Designing an antibody Fv against a CRM domain-containing protein

The target is a CRM domain-containing protein from Desulfurococcaceae: MRKKERKVGEVLSEPARVRLGKNGINENVLNEIKRHLDEEKIIKVKVLKSLIKMGYEVNQVAEEVASALNAEIIDVRGHTFTLRSKPKRS

The starting Fv, numbered sequentially along each chain, is: VH: EVQLVESGGGLVQPGGSLRLSCAASGFTLSSYVMHWVRQAPGKGLEWVGAILASDGITNYADSVKGRFTISADTSKNTAYLQMNSLRAEDTAVYYCAREEKTGRVHYFDYWGQGTLVTVSS VL: DIQMTQSPSSLSASVGDRVTITCRASQVIIKYLAWYQQKPGKAPKLLIYAASSLQSGVPSRFSGSGSGTDFTLTISSLQPEDFATYYCQQDFLFTFTFGQGTKVEIK

Backbone model:
Amino acid sequence: MRKKERKVGEVLSEPARVRLGKNGINENVLNEIKRHLDEEKIIKVKVLKSLIKMGYEVNQVAEEVASALNAEIIDVRGHTFTLRSKPKRS
Amino acid sequence: EVQLVESGGGLVQPGGSLRLSCAASGFTLSSYVMHWVRQAPGKGLEWVGAILASDGITNYADSVKGRFTISADTSKNTAYLQMNSLRAEDTAVYYCAREEKTGRVHYFDYWGQGTLVTVSS
Amino acid sequence: DIQMTQSPSSLSASVGDRVTITCRASQVIIKYLAWYQQKPGKAPKLLIYAASSLQSGVPSRFSGSGSGTDFTLTISSLQPEDFATYYCQQDFLFTFTFGQGTKVEIK
Repeated sequence: MRKKERKVGEVLSEPARVRLGKNGINENVLNEIKRHLDEEKIIKVKVLKSLIKMGYEVNQVAEEVASALNAEIIDVRGHTFTLRSKPKRS
Repeated sequence: EVQLVESGGGLVQPGGSLRLSCAASGFTLSSYVMHWVRQAPGKGLEWVGAILASDGITNYADSVKGRFTISADTSKNTAYLQMNSLRAEDTAVYYCAREEKTGRVHYFDYWGQGTLVTVSS
Repeated sequence: DIQMTQSPSSLSASVGDRVTITCRASQVIIKYLAWYQQKPGKAPKLLIYAASSLQSGVPSRFSGSGSGTDFTLTISSLQPEDFATYYCQQDFLFTFTFGQGTKVEIK
């Protein structure tokens, strides 16, 4: 928690760092999201229209990714969601 | 009555090509995501790829990327699997399946009877 | 990659027996799990979706349970038409992975 922590308002006003498309959520994409969470504690993700057209809702994508990474969802807006890292256990 | 009928299977040499068809009846293909799933003799089921028929959006398993192409002709209510650079490990019965969803859960509610592809010297 | 492991790989049972098949996911998949039945020379047939929801037209002797990583398919009283291979399939994180199958044979 001492390295870098971005303010929620700052992240919510910026473009998404990672985009999720029709190829789904693979290990490389999950690892990229986790790296941002570890380094900056917060990350904004965009769900591309191709994934939505395949039948996946933004809320669903947010909840599945957050579950896979044990992260907190702090915003879902339009085609984006924002995750925050949970504190590690001692 | 929902039905899916695969066709186009047969014997082909390694490096060869084959095109499979999945003819749908009882529903409009353009409203669904269609999948190809294969089963090697005596083995389990392996997902191959998918297409959203209305938009042509596709996704593929890593084992077939670059060699297989899924397409659809909504005017014929038919999906296709073009298989190129075939290998012995591609030998399988190939099924097409319709994706259905309930809430957030996706599953394959109807399957065709399959068509056998044998890749052998 | 989410791996699905079924147990047992095969079993022998008699008509009227209660049969239990398990499926374990390599990570939490919540309830994103389906069960399929496949008879020799036939296509798979959907039995259960969302871990426990029975597909229309499937006999009530079939039931599914579980969440998270551990899932169970139960046949309460095995019938002659139930001798088949059963597959679980996950649909978490927009991927589709099948278990290796469980063959149910007549004793």

Structures and binding changes alike are computational predictions, not measurements.

1. What follows from glutamine in place of both VH Leu52 and VH Thr58, with phenylalanine in place of VL Leu93? The design comes out far behind the start in the prediction. Leu52 normally packs against target Lys53 and Met54, Thr58's backbone hydrogen-bonds to target Lys22, and Leu93 lies against target Ile25, Glu64 and Ala68. No reliable binding mode emerges, so the responsible substitution is unknown.

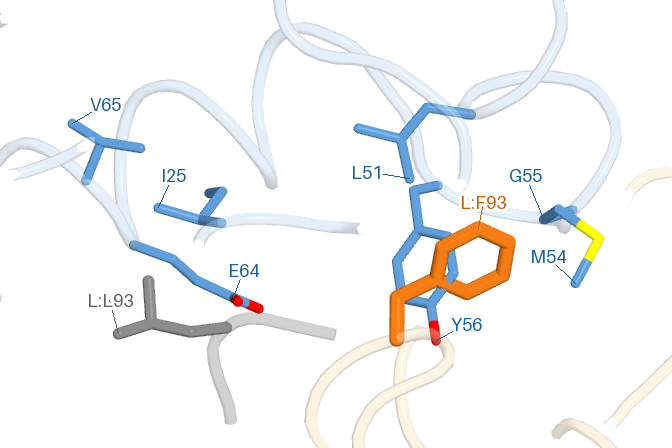
Phenylalanine in place of VL Leu93, overlaid on the earlier pose near target Ile25, Glu64 and Val65, with the old side chain gray, the new orange and target residues blue. In every panel, a dashed line is a polar contact in that particular model; the description keeps to bonds found in a majority of the models.

2. What about isoleucine in place of VH Val33, asparagine in place of VH Arg104 and arginine in place of VH His106? Together they are expected to enhance affinity, and this becomes the running best. Ile33 keeps the contact with target Met54. Asn104 gives up a salt bridge to target Glu63 but hydrogen-bonds to Glu64 and the Glu57 backbone, while Arg106 reaches the backbone of target Met54 and Gly55. These CDR-H3 bonds plausibly help, though no substitution can be credited alone.

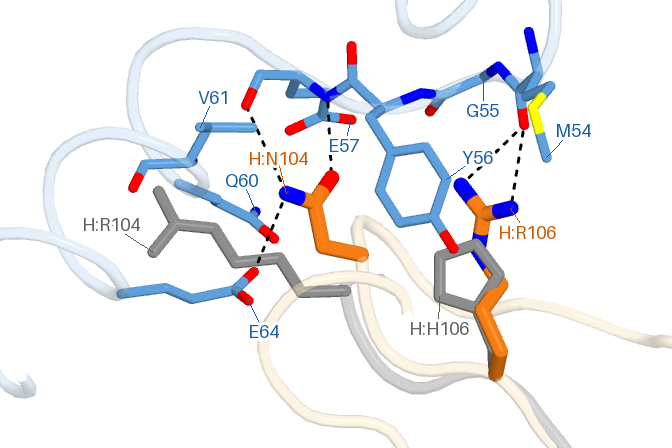
Asparagine in place of VH Arg104 and arginine in place of VH His106, beside target Met54, Gly55, Glu57 and Glu64.

3. How does the design fare with phenylalanine in place of VH Leu52, leucine in place of VL Val28 and valine in place of VL Ile30? The combination is predicted to be very harmful, and its placement is uncertain. The original CDR-L1 residues sit by target Ser67, Val28 only grazing it. An aromatic ring at 52 might crowd target Lys53 and Met54, but that effect is not isolated.

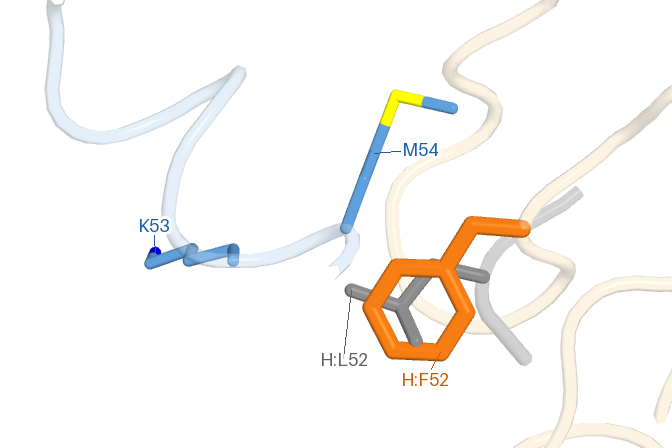
Phenylalanine in place of VH Leu52, near target Lys53 and Met54.

4. What happens in VH with tryptophan in place of Asp55, arginine in place of Asn59 and histidine in place of Gly103? The set is expected to hurt badly, and yields no dependable pose. Tryptophan cannot keep Asp55's salt bridge to target Lys53. Arginine puts positive charge where Asn59 bonds to the target Lys22 backbone, and histidine adds bulk near target Glu57 and Gln60. Any of these could contribute.

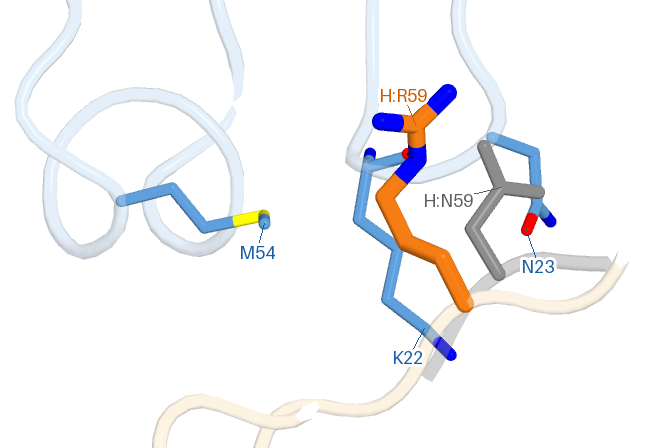
Arginine in place of VH Asn59, near target Lys22 and Asn23.

5. And methionine in place of VL Ile30, with alanine in place of VL Phe94? This pair comes out ahead in the prediction and is carried forward. Met30 retains target Ser67 and also reaches Glu64, while VH Asn59 gains packing with target Asn23. Ala94 touches only target Tyr56, where phenylalanine also met Gly24, Ile25, Leu51 and Val61. The ring therefore seems dispensable, though the contacts do not show that removing it helps.

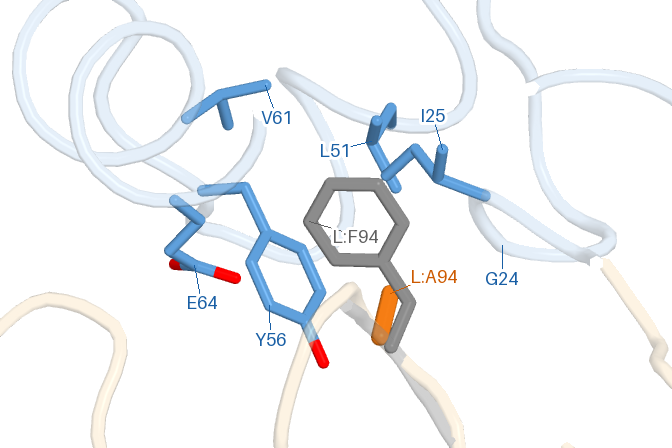
Alanine in place of VL Phe94, among target Ile25, Leu51, Tyr56 and Val61.

6. What comes of proline in place of VH Asp55, with aspartate in place of both VL Leu93 and VL Thr95? They are expected to reduce affinity sharply, and the complex cannot be placed with confidence. Proline cannot pair with target Lys53. Position 93 would bring negative charge against target Ile25, Leu30, Val65 and the acidic Glu64, probably a poor match. Thr95 only skims the target.

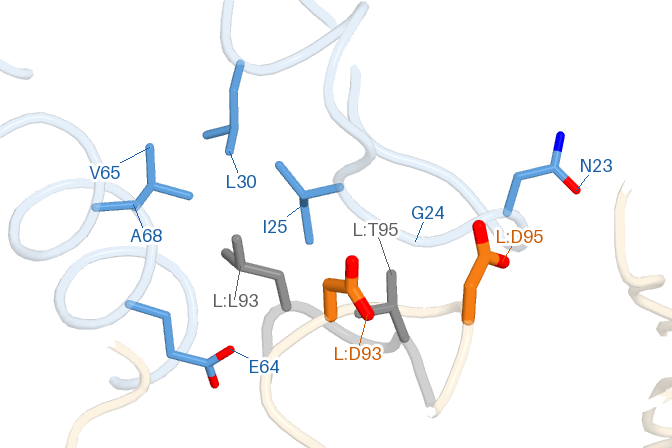
Aspartate in place of VL Leu93 and Thr95, overlaid on the earlier pose near target Gly24, Ile25 and Glu64.

7. What is the effect of valine in place of VH Thr58 and alanine in place of VL Leu93? The design falls far behind in the prediction, without a trustworthy pose. Thr58 binds target Lys22 through its backbone, which valine could also do. The shortened side chain at 93 is the likelier cause, since alanine could hardly span leucine's hydrophobic patch.

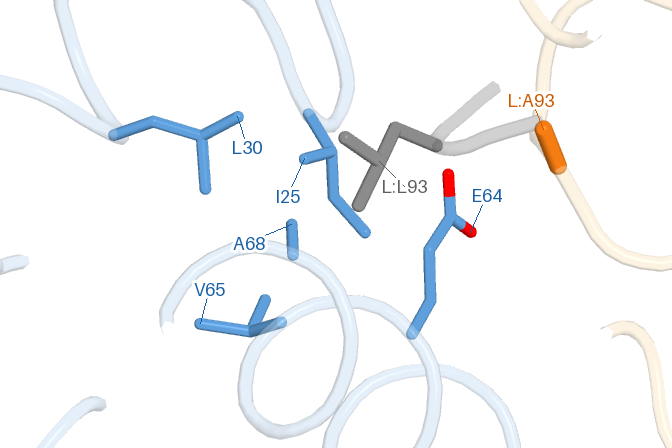
Alanine in place of VL Leu93, facing target Ile25, Leu30 and Val65.

8. What does serine in place of VL Asp91 do? It is predicted to be helpful, and joins the running best. Neither residue makes a lasting target contact from this CDR-L3 position. The only new encounter brings VL Asp1 near the like-charged target Glu27, so the contacts leave the gain unexplained. Removing negative charge may suit this acidic neighborhood.

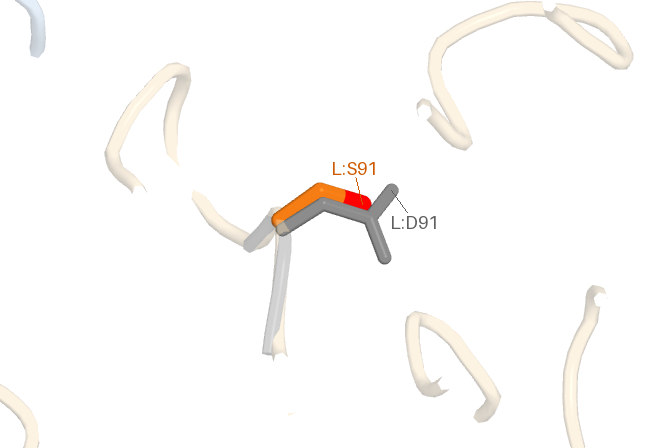
Serine in place of VL Asp91, with no target residue near enough to draw.

9. How about serine in place of VH Asn104, glycine in place of VH Arg106 and methionine in place of VL Phe96? These are expected to hurt greatly, and no convincing pose is found. All three original residues touch target Tyr56, Phe96 only lightly. Shortening both CDR-H3 side chains probably dismantles their hydrogen bonds to the surrounding target backbone.

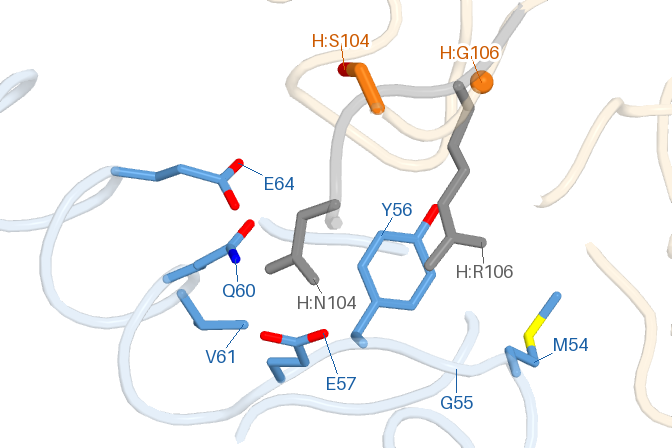
Serine in place of VH Asn104 and glycine in place of VH Arg106, overlaid on the earlier pose near target Gly55, Tyr56 and Glu57.

10. What changes with aspartate in place of VL Tyr32? This substitution is expected to reduce affinity. Tyrosine packs against target Glu64 and hydrogen-bonds to it, whereas aspartate brings a like charge close. VH Asn104 and VL Leu93 also lose their bonds to Glu64, suggesting that repulsion unsettles a shared anchor.

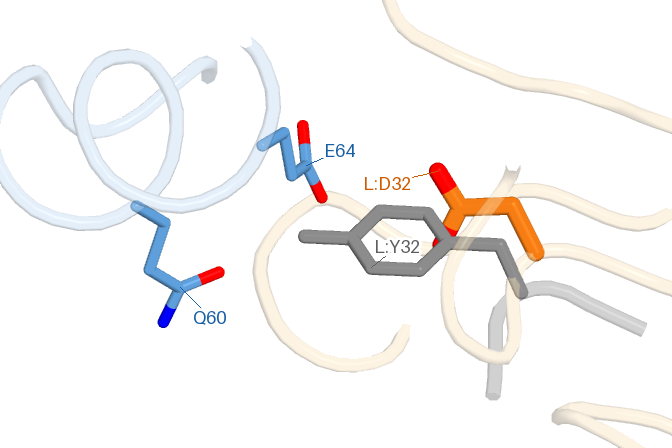
Aspartate in place of VL Tyr32, near target Gln60 and Glu64.

11. Where does the design land with serine in place of VH Asn104 and leucine in place of VL Met30? It comes out behind in the prediction. Ser104 holds target Gln60 but loses Tyr56, Glu57 and Glu64, and VL Leu30 keeps only target Ser67. Both substitutions thus let go of Glu64, which new hydrogen bonds from VH Lys101 and Arg106 apparently cannot offset.

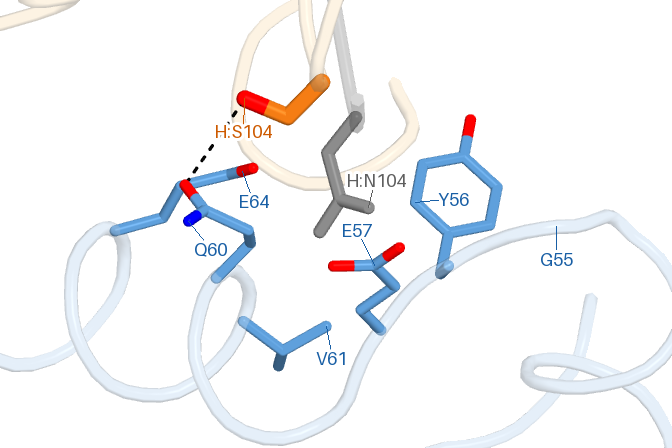
Serine in place of VH Asn104, near target Tyr56, Glu57, Gln60 and Glu64.

12. What results from serine in place of VH Gly103? It is predicted to be severely harmful, leaving no credible binding mode. Glycine merely brushes target Gly55, Glu57 and Gln60, so lost contacts explain little. CDR-H3 may need a backbone shape that glycine adopts most easily, or may lack room for a side chain here.

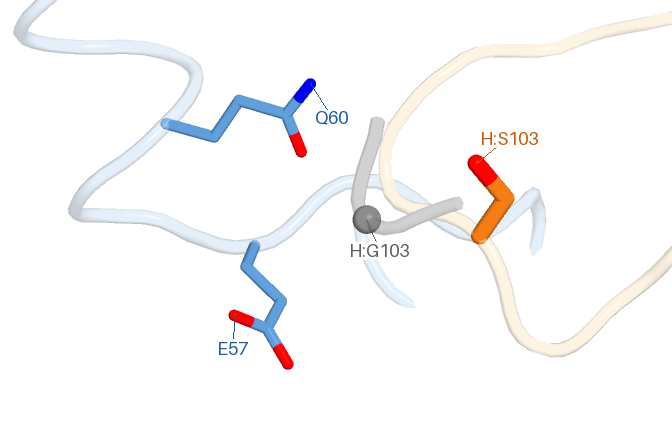
Serine in place of VH Gly103, near target Glu57 and Gln60.

13. And phenylalanine in place of VH Arg106? The substitution is expected to hurt. The ring still packs against target Tyr56 but cannot donate hydrogen bonds to the Met54 and Gly55 backbone. Although VH Lys101 picks up Gly55, contacts with target Ser50 and Ala68 disappear elsewhere. Packing alone seems insufficient at 106.

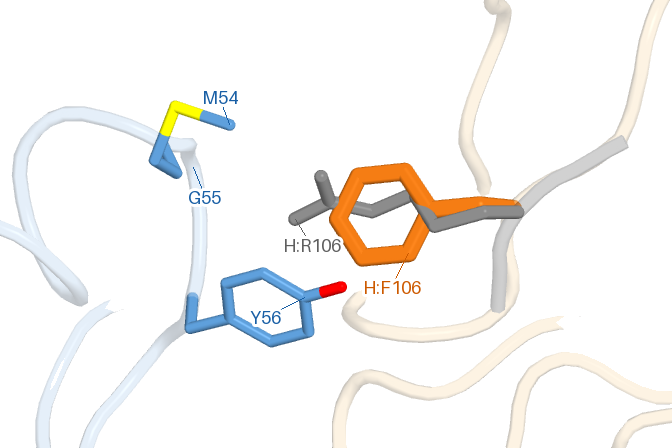
Phenylalanine in place of VH Arg106, beside target Met54, Gly55 and Tyr56.

14. What follows from alanine in place of VH Ile57, glutamine in place of VH Gly103 and leucine in place of VL Met30? The prediction puts this design far behind. Isoleucine packs against target Lys22, Ser50, Lys53 and Met54, while alanine just grazes the last two, and neighboring CDR-H2 residues lose contacts too. Gln103 finds no steady partner, and VL Leu30 loses target Glu64. Since replacing Gly103 alone is so costly in design 12, Ala57's share is unclear.

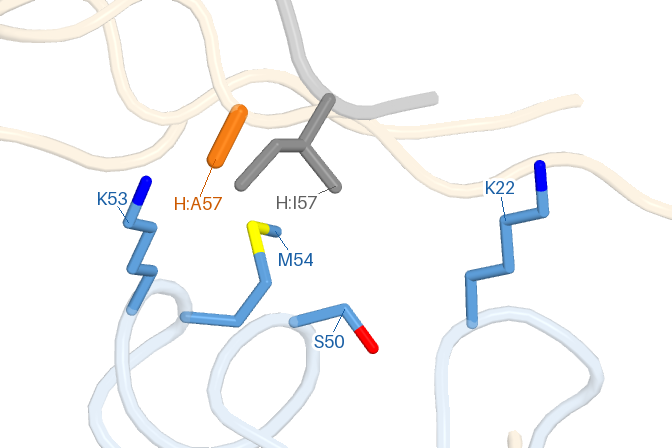
Alanine in place of VH Ile57, facing target Lys22, Ser50, Lys53 and Met54.

15. What does isoleucine in place of VL Leu93 do? It is predicted to be harmful. Isoleucine keeps the backbone pairing with target Ile25, but loses packing with target Leu30 and Val65 and the backbone bond to Glu64. Despite a few gains nearby, branching closer to the backbone appears to fit this patch less well.

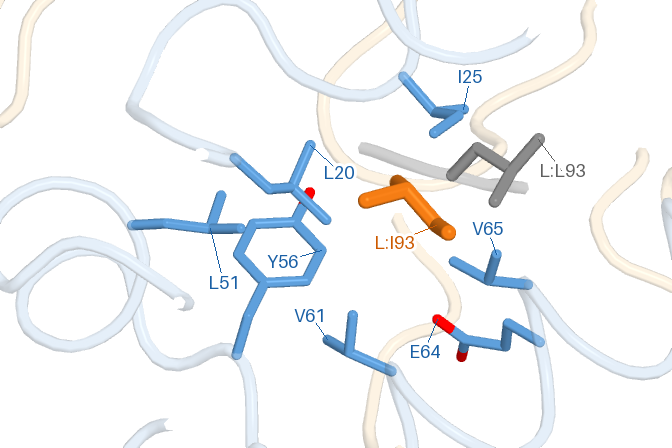
Isoleucine in place of VL Leu93, near target Ile25, Glu64 and Val65.

16. What happens with arginine in place of both VH Ile33 and VH Gly103? The pair is expected to reduce affinity greatly, and the pose is unresolved. A charged side chain may be ill suited to Ile33's hydrophobic contact with target Met54, but losing Gly103 could account for the result by itself.

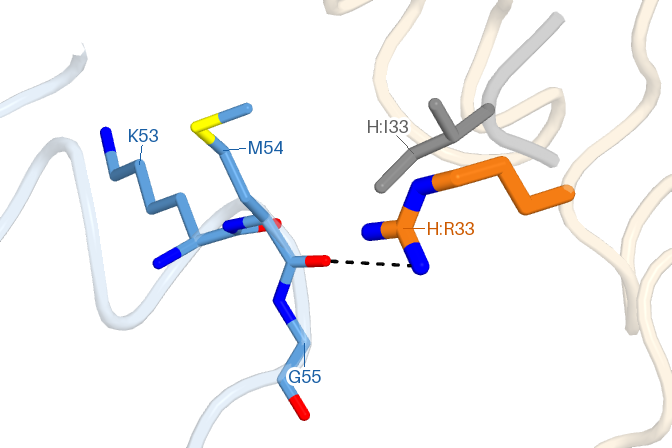
Arginine in place of VH Ile33, near target Lys53, Met54 and Gly55.

The best overall is design 8, which includes the substitutions of designs 2 and 5 and comes out far ahead of the start in the prediction: VH: EVQLVESGGGLVQPGGSLRLSCAASGFTLSSYIMHWVRQAPGKGLEWVGAILASDGITNYADSVKGRFTISADTSKNTAYLQMNSLRAEDTAVYYCAREEKTGNVRYFDYWGQGTLVTVSS VL: DIQMTQSPSSLSASVGDRVTITCRASQVIMKYLAWYQQKPGKAPKLLIYAASSLQSGVPSRFSGSGSGTDFTLTISSLQPEDFATYYCQQSFLATFTFGQGTKVEIK

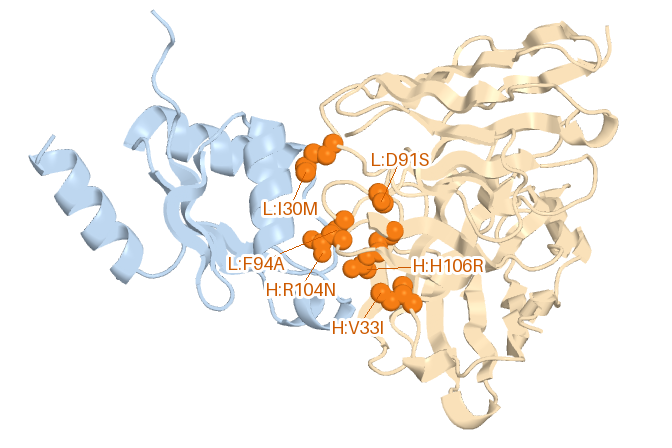
The final complex, with the target pale blue, the Fv pale orange and side chains that differ from the start as orange spheres.

Around target Lys53 and Met54, the predictions favor aliphatic side chains at VH 33, 52 and 57, with VH Asp55 supplying a salt bridge, though none of these is tested alone. Along the target's Met54 to Glu57 backbone, they favor the hydrogen-bond donors VH Asn104 and Arg106, preceded by glycine at 103.

Target Glu64 is best met by neutral partners: VL Tyr32, VL Met30 and VH Asn104. The hydrophobic patch of target Ile25, Leu30 and Val65 prefers leucine at VL 93, while alanine suffices at VL 94 and serine is favored over aspartate at VL 91. The predictions argue against negative charge beside Glu64, any side chain at VH 103, and trading away hydrogen bonds at VH 106 for packing alone.